A tyrosine on an exposed β-strand marked the binding site on the target, dynein light chain from Panagrolaimidae. The binder was a 64-residue minibinder. All structures and outcomes here were computed, and none was measured experimentally.

Target sequence: MAPKVDTKPMIETSDMPKPMRDHAMRFVEPLILQQMSDDELANQLREAFDKAYGRGWNCLVGRDFGAYVQHEPRTLAFFYVDRTAVMIFKAK

Starting binder: MIRLKVKPFDEGEEKTYELDGFKVIVIHKNGKYELYIDGKLFIIFRKKKDSPLNIDLSLNPKEQ

Folding the sequences together gives this model.
């Protein structure tokens, strides 16, 4: 029987260093599996990144969106977990 | 800190929000949404499904 849900993150765009990008993905995966609302997920990821890497992080969470942002180098990650799209970055 | 939930709205329309002392304007034009904060373009996004885009920005609140 095939798994019903693929929780493996799918990276759309990223210039973020791999350890930092992995941190973001590992942070959100269990929350998405627990069905945390998109607005709370955006808040919690942004707060976690502000705490871990300094203030100034921005987060977008939704279903089936694309976005363009002017970001500091090496701060952008845009990925999916299941059907949830997550973008996190520092603005230029 | 700005927390904003943007539901899709019609082409040619705009919505204005006053959040933590910032003026946020979202404009739907040319098949895209442009989000401005205090007059500066911050995000361009596309969204076609009815579900909202949830946005959480780490901006310092303005003086009250």
């Amino acid at each position: 029987m095939a798994p019903k849900v693929d929780t493996k993150p799918m990276i759309e765009t990223s210039d973020m260093p791999k350890p930092m990008r992995d941190h973001a993905m590992r942070f959100v995966e269990p929350l998405i599996l627990q069905q945390m609302s998109d607005d709370e997920l955006a808040n919690q990821l942004r707060e976690a990144f502000d705490k871990a890497y300094g203030r100034g992080w921005n987060c977008l969470v939704g279903r089936d969106f694309g976005a363009y942002v002017q970001h500091e180098p090496r701060t952008l990650a845009f990925f999916y977990v299941d059907r949830t799209a997550v973008m996190i970055f520092k603005a230029k | 800190m700005i927390r904003l939930k943007v539901k899709p709205f019609d082409e040619g329309e705009e919505k204005t929000y006053e959040l933590d002392g910032f003026k946020v304007i979202v404009i739907h034009k040319n098949g895209k949404y442009e989000l401005y904060i205090d007059g500066k373009l911050f995000i361009i996004f596309r969204k076609k499904k009815d579900s909202p885009l949830n946005i959480d920005l780490s901006l310092n609140p303005k003086e009250q």

At the start, the binder's fifth strand paired with target Gly66 and Tyr68, while its sixth ran along target Trp57 to Val61, beside a helix carrying Asp39, Asn43 and Arg46. Each candidate was compared with the baseline, the best design up to that point.

The first candidate was K7E, which on this prediction would make binding no different. Neither lysine nor glutamate in this binder loop held a steady contact, so the charge reversal probably went unfelt by the target. The starting design remained the baseline.

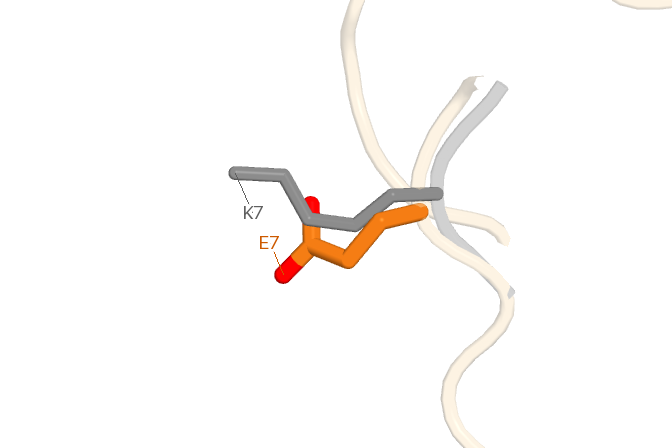
K7E, with no target residue near enough to draw; close-ups show the old side chain in gray, the new in orange and target residues in blue. Here and below, any dashes link polar atoms that lie close in one sampled model; the description keeps to bonds found in a majority of the models.

It seemed that D56I/L57H left predicted affinity lower. Binder Asp56 had made a salt bridge with target Arg46, a hydrogen bond to Asn43 and backbone pairing with Cys59; isoleucine only grazed Cys59. His57 still lay against target Asn58 and also reached Leu60. The lost polar bonds were a plausible cause, but the mutations were not separated here.

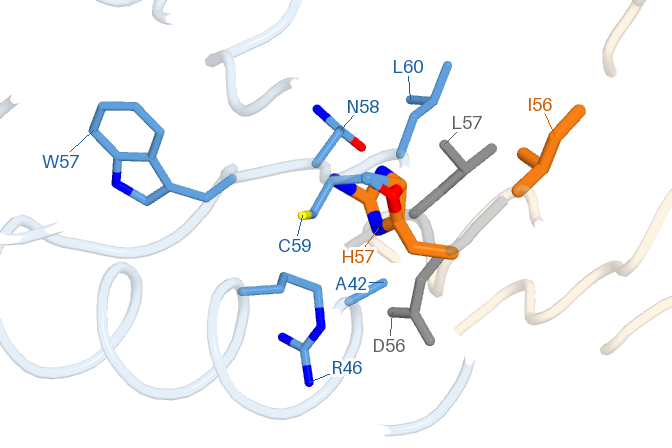
D56I/L57H near target Arg46, Asn58, Cys59 and Leu60, with the old binder laid onto the new pose.

According to the structural model, L59A left binding unaffected. Neither side chain touched the target steadily. Binder Ser58 lost its hydrogen bond to target Asp50, apparently at little cost, and the baseline stood.

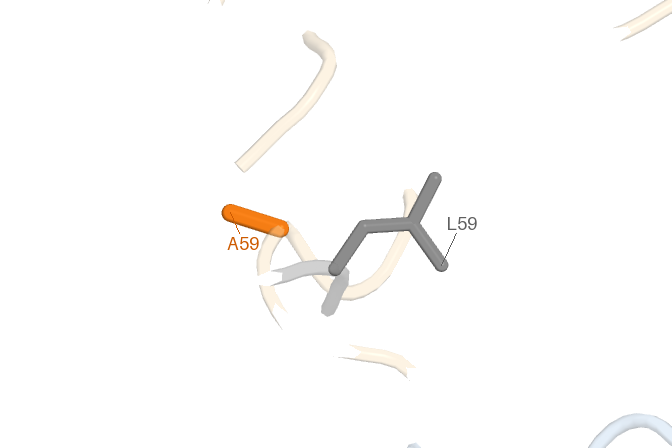
L59A, with no target residue near enough to draw.

As for D56E, modelled binding was about the same. The pose shifted, and the longer acid left target Arg46 to pair its backbone with Val61, close to the like charge of Asp39. A new salt bridge from binder Lys48 to target Glu12, and contacts from Ile43 to target Met87 and Phe89, may have offset the losses. The mutation was not kept.

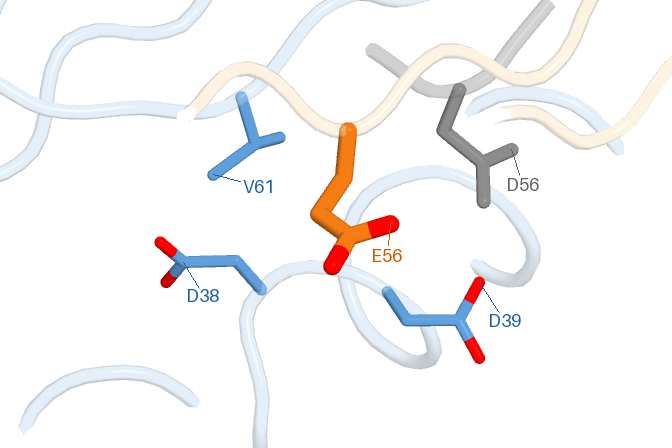
D56E near target Asp38, Asp39 and Val61, with the old binder laid onto the new pose.

With R3Y/I43K, predicted binding dropped sharply, and the model could not place the binder reliably. Binder Arg3 had formed a salt bridge with target Glu40, and Ile43 had rested on target Leu60 and Val69. Losing the charge pair or pushing a lysine into that nonpolar patch could each have been responsible.

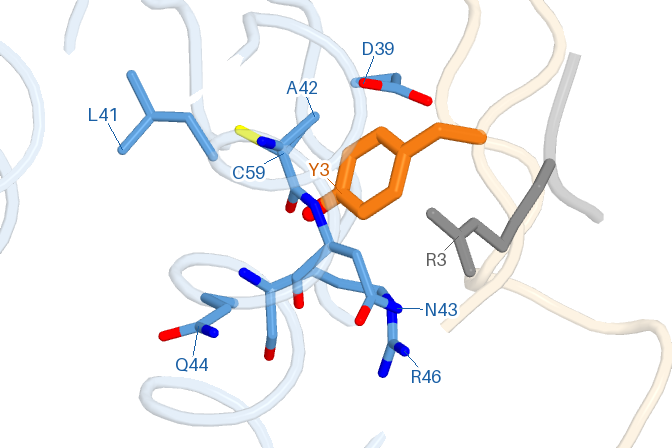
R3Y near target Asp39, Asn43 and Arg46, with the variant laid onto the earlier design's pose.

In the S58P/Q64N variant, the computed interaction was greatly weakened. Binder Ser58 had hydrogen-bonded to target Asp50, Gly56, Trp57 and Asn58. Proline, lacking both a hydroxyl and a backbone NH, stayed in contact but made none of these bonds. It was the likelier culprit, since binder position 64 had no steady contact before or after.

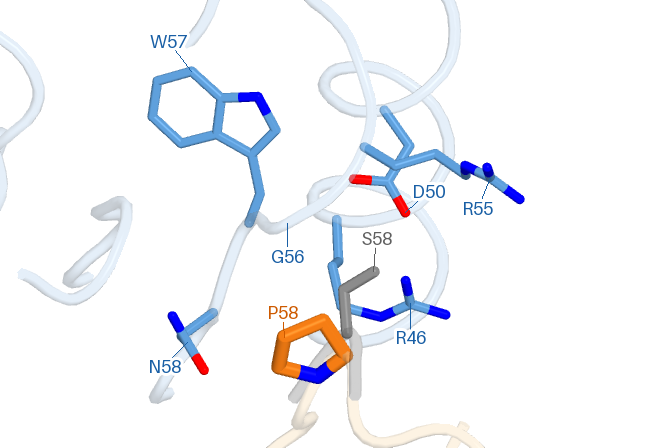
S58P near target Asp50, Gly56, Trp57 and Asn58.

L57H alone would, on this prediction, make binding much weaker. Like the leucine, histidine lay against target Asn58, and it even added a hydrogen bond there. The contacts did not explain the loss, or why it exceeded that of D56I/L57H.

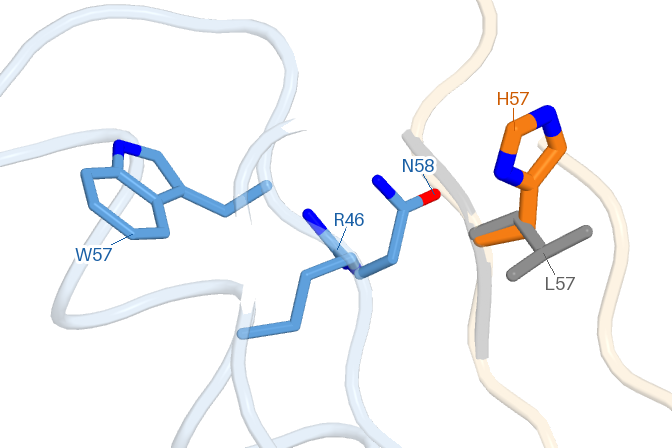
L57H near target Arg46, Trp57 and Asn58.

K49S seemed to leave predicted affinity higher. Binder Lys49 had leaned on target Asp64, whereas serine only brushed Arg63 and Asp64. However, binder Lys48 gained backbone pairing with Asp64, and Ser51 met target Arg63. The smaller residue may have let the loop settle against the target. This became the baseline.

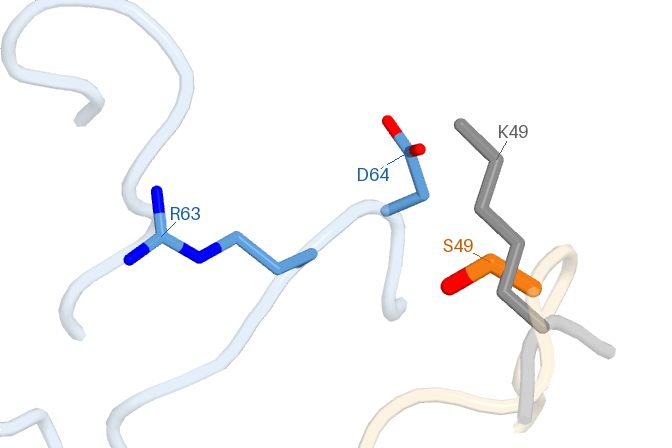
K49S near target Arg63 and Asp64.

According to the model, P52Y/I55L left binding essentially unchanged. Binder position 52 skimmed target Val61 and Gly62 with either residue, and leucine preserved the nonpolar contact of Ile55 with target Leu60. Binder Ser58 lost touch with target Arg46 and Asp50. Neither mutation was carried forward.

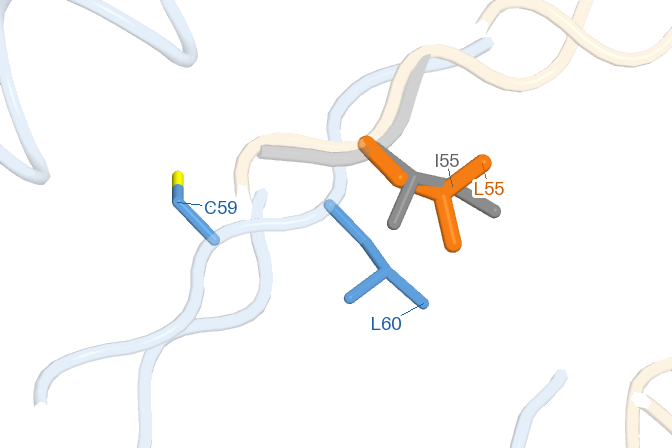
I55L near target Cys59 and Leu60.

In the case of I44V, computed binding was unaffected. The shorter binder side chain no longer rested against target Tyr68, but the backbone pairing survived, suggesting that it mattered more than the extra carbon. The baseline kept Ile44.

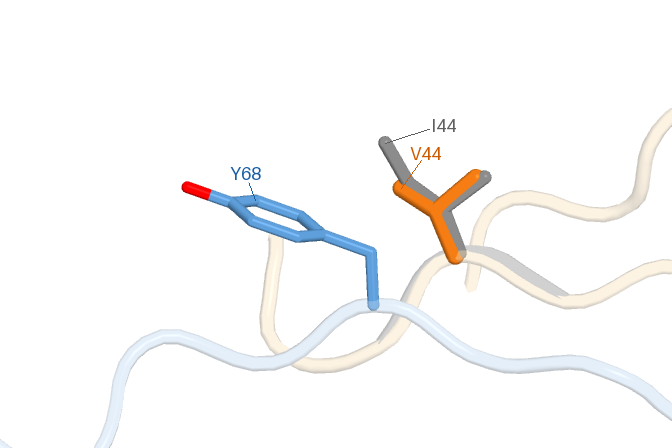
I44V beside target Tyr68.

With I44V/L57I, predicted binding stayed put. Binder Val44 again kept only its backbone pairing with target Tyr68, and Ile57 lay against target Asn58 as leucine had. Position 57 thus seemed to accept another aliphatic residue where it had rejected histidine. The baseline was unchanged.

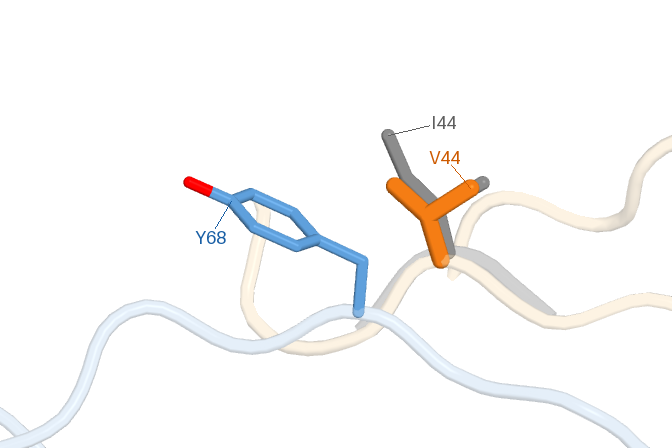
I44V beside target Tyr68.

In the F45L/R46I variant, the modelled interaction was strengthened. Binder Arg46 had offered only backbone pairing with target Gly66; isoleucine kept this and added side-chain contact with Gly66 and Tyr68. Leu45 made only light contacts, where phenylalanine had sat against target Ala67. A β-branched, nonpolar residue plausibly suited the strand beside the tyrosine ring, though neither mutation was tested alone.

The pose also shifted. Binder Lys48 settled against target Phe65 and Gly66, and the sixth strand slid by two residues, so that Asp56 paired with target Val61, Ser58 with Cys59 and Asn60 with Trp57. Both mutations joined K49S in the baseline.

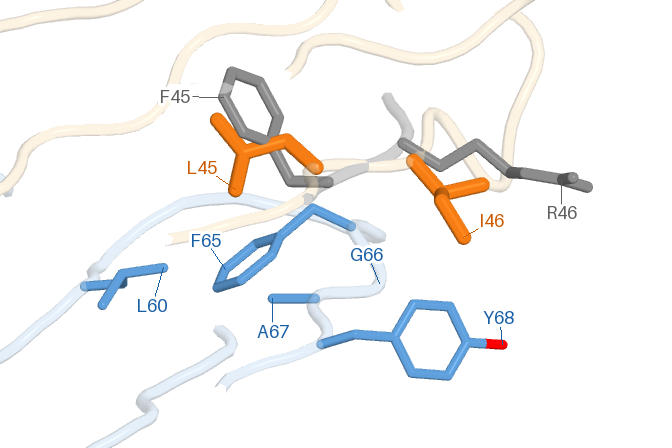
F45L/R46I near target Leu60, Gly66, Ala67 and Tyr68.

On this prediction, I43A/P52Y would make binding weaker. Alanine gave up the hold of binder Ile43 on target Leu60 and Val69, only grazing Tyr68 and Val69. Tyr52 came lightly against target Asp64, which binder Ser49 no longer touched. Either change could have contributed.

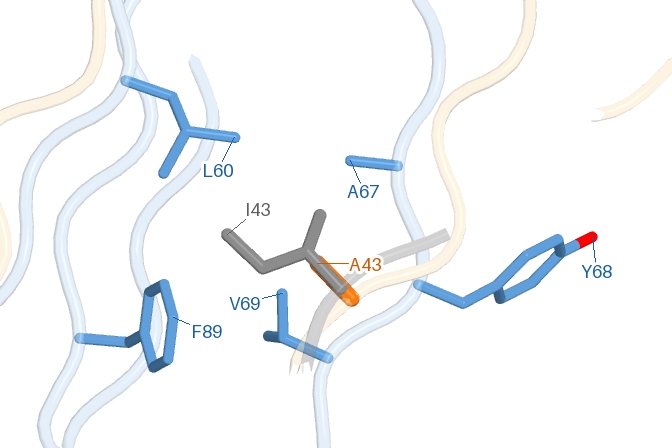
I43A near target Leu60, Tyr68, Val69 and Phe89.

It seemed that K47F/P52Y lowered predicted affinity. Neither ring found much to hold: binder Phe47 only brushed target Asp64, as lysine had, and Tyr52 skimmed target Val61 to Arg63. The pose shifted, separating binder Arg3 from target Glu40, Ile46 from Gly66 and Lys48 from Phe65, which may have accounted for the decline.

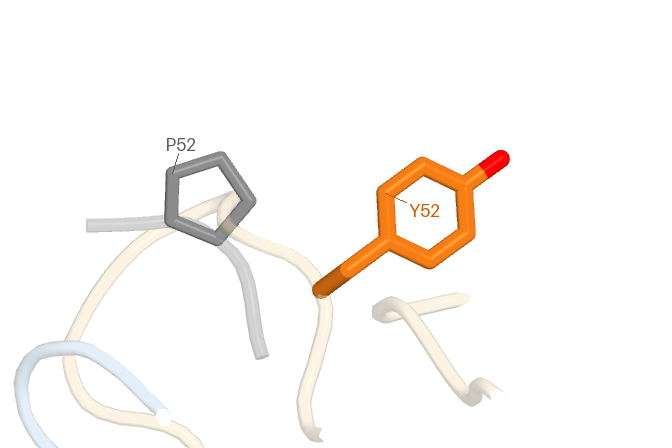
P52Y, with the old binder laid onto the new pose and no target residue near enough to draw.

According to the model, I46F/S58P greatly decreased binding. Binder Phe46 stayed paired with target Gly66 but traded contact with Tyr68 for Ala67. Ser58 had hydrogen-bonded to target Asn43, Arg46 and the Cys59 backbone, while proline merely touched Ala42, and binder Asn60 also came unpaired from Trp57. Proline again appeared to disrupt the strand, though its share of the loss was not isolated.

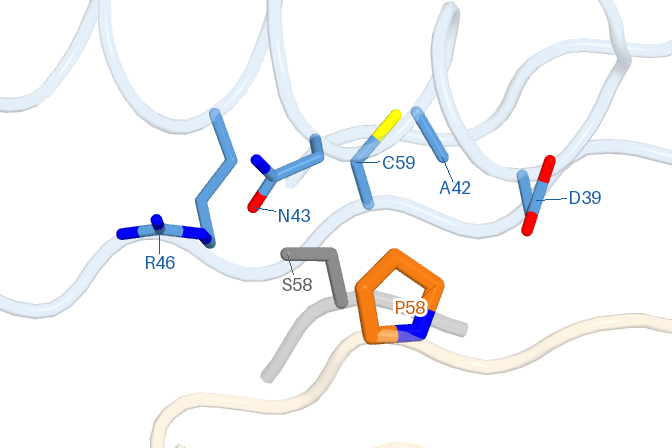
S58P near target Ala42, Asn43, Arg46 and Cys59.

As for L45F/N60E, predicted binding suffered. Restoring phenylalanine recovered the contact with target Ala67, but the pose shifted and binder Lys48 left target Phe65 and Gly66. Binder Asn60 had hydrogen-bonded to target Asp50, Trp57 and Asn58; glutamate exchanged these for a salt bridge with target Arg55. Repulsion from Asp50 may have played a part.

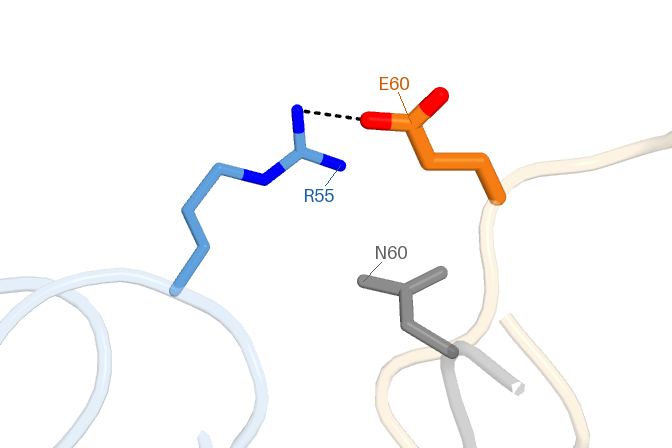
N60E beside target Arg55, with the old binder laid onto the new pose.

With I43A alone, computed binding fell steeply. A methyl group could not replace isoleucine against target Leu60 and Val69, and in the shifted pose binder Arg3 lost target Glu40 and Lys48 lost Phe65. This suggested that Ile43 was a hydrophobic anchor. Why I43A/P52Y had fared less badly was unclear.

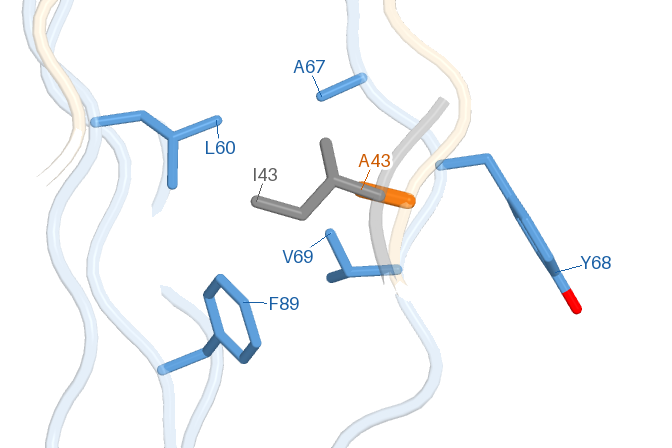
I43A near target Leu60, Tyr68, Val69 and Phe89.

In the I46F/K48W variant, the predicted interaction was much weakened. Binder Phe46 still paired with target Gly66 and touched Ala67 and Tyr68. Tryptophan, however, lost the backbone pairing of Lys48 with target Asp64 and only grazed Asp64 and Phe65, and the pose shifted. Two bulky rings may have been too much for this stretch, with the blame unassigned between them.

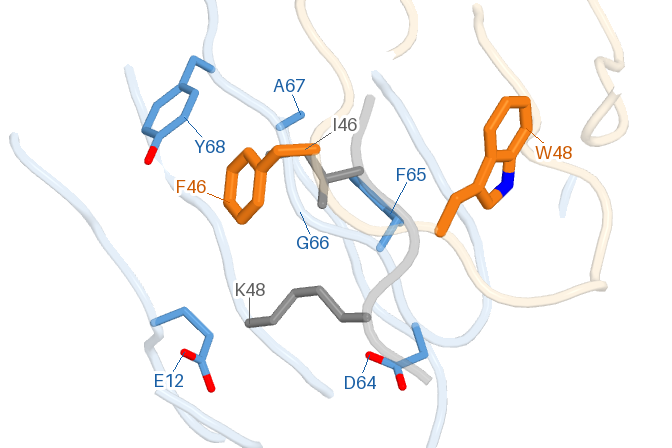
I46F/K48W near target Asp64, Phe65, Gly66 and Tyr68.

P52Y alone would, on this prediction, make binding weaker. Neither residue contacted the target steadily, yet binder Lys48 and Ser49 lost interactions with target Asp64, and Asn60 came unpaired from Trp57. Proline may have helped shape the loop in this baseline, although P52Y/I55L had been tolerated in the earlier one.

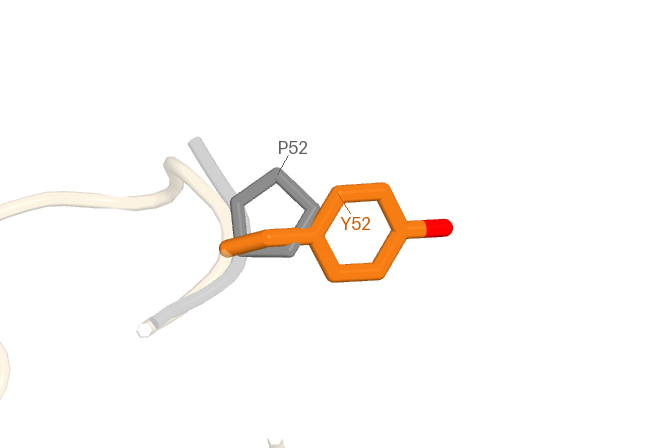
P52Y, with no target residue near enough to draw.

The best design overall carried F45L/R46I/K49S. It was predicted to bind better than the start, with a confidently modelled interface.

Final binder: MIRLKVKPFDEGEEKTYELDGFKVIVIHKNGKYELYIDGKLFIILIKKSDSPLNIDLSLNPKEQ

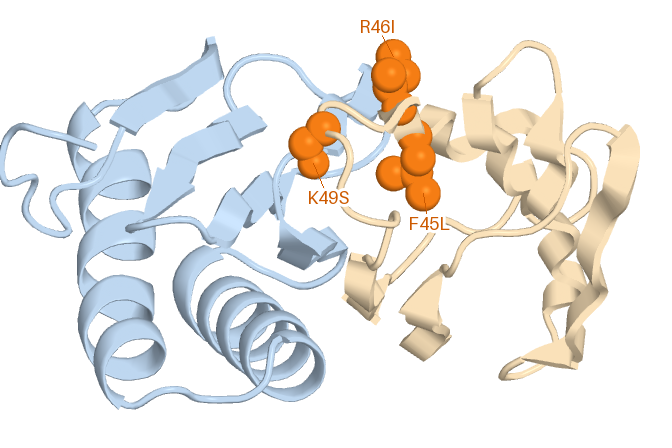
The final complex, with the target in pale blue, the binder in pale orange and the side chains changed by F45L/R46I/K49S as orange spheres.

The predictions favored a binder that paired its backbone along two stretches of the target: binder positions 44, 46 and 48 with Tyr68, Gly66 and Asp64, and positions 56, 58 and 60 with Val61, Cys59 and Trp57. Position 43 needed a substantial nonpolar side chain for target Leu60 and Val69, while isoleucine or valine served at 44. Leu45 and Ile46 were favored as a pair, as was a small serine at 49, with Lys48 and Pro52 retained. Polar Ser58 and Asn60 suited the target helix at Asn43, Arg46 and Asp50, and binder Arg3 complemented Glu40.

The clearest things to avoid were alanine at 43, histidine at 57 and, in the final pose, tyrosine at 52. Proline at 58, glutamate at 60 and aromatic rings at 46 to 48 also appeared only in candidates predicted to bind more weakly, though always alongside another mutation.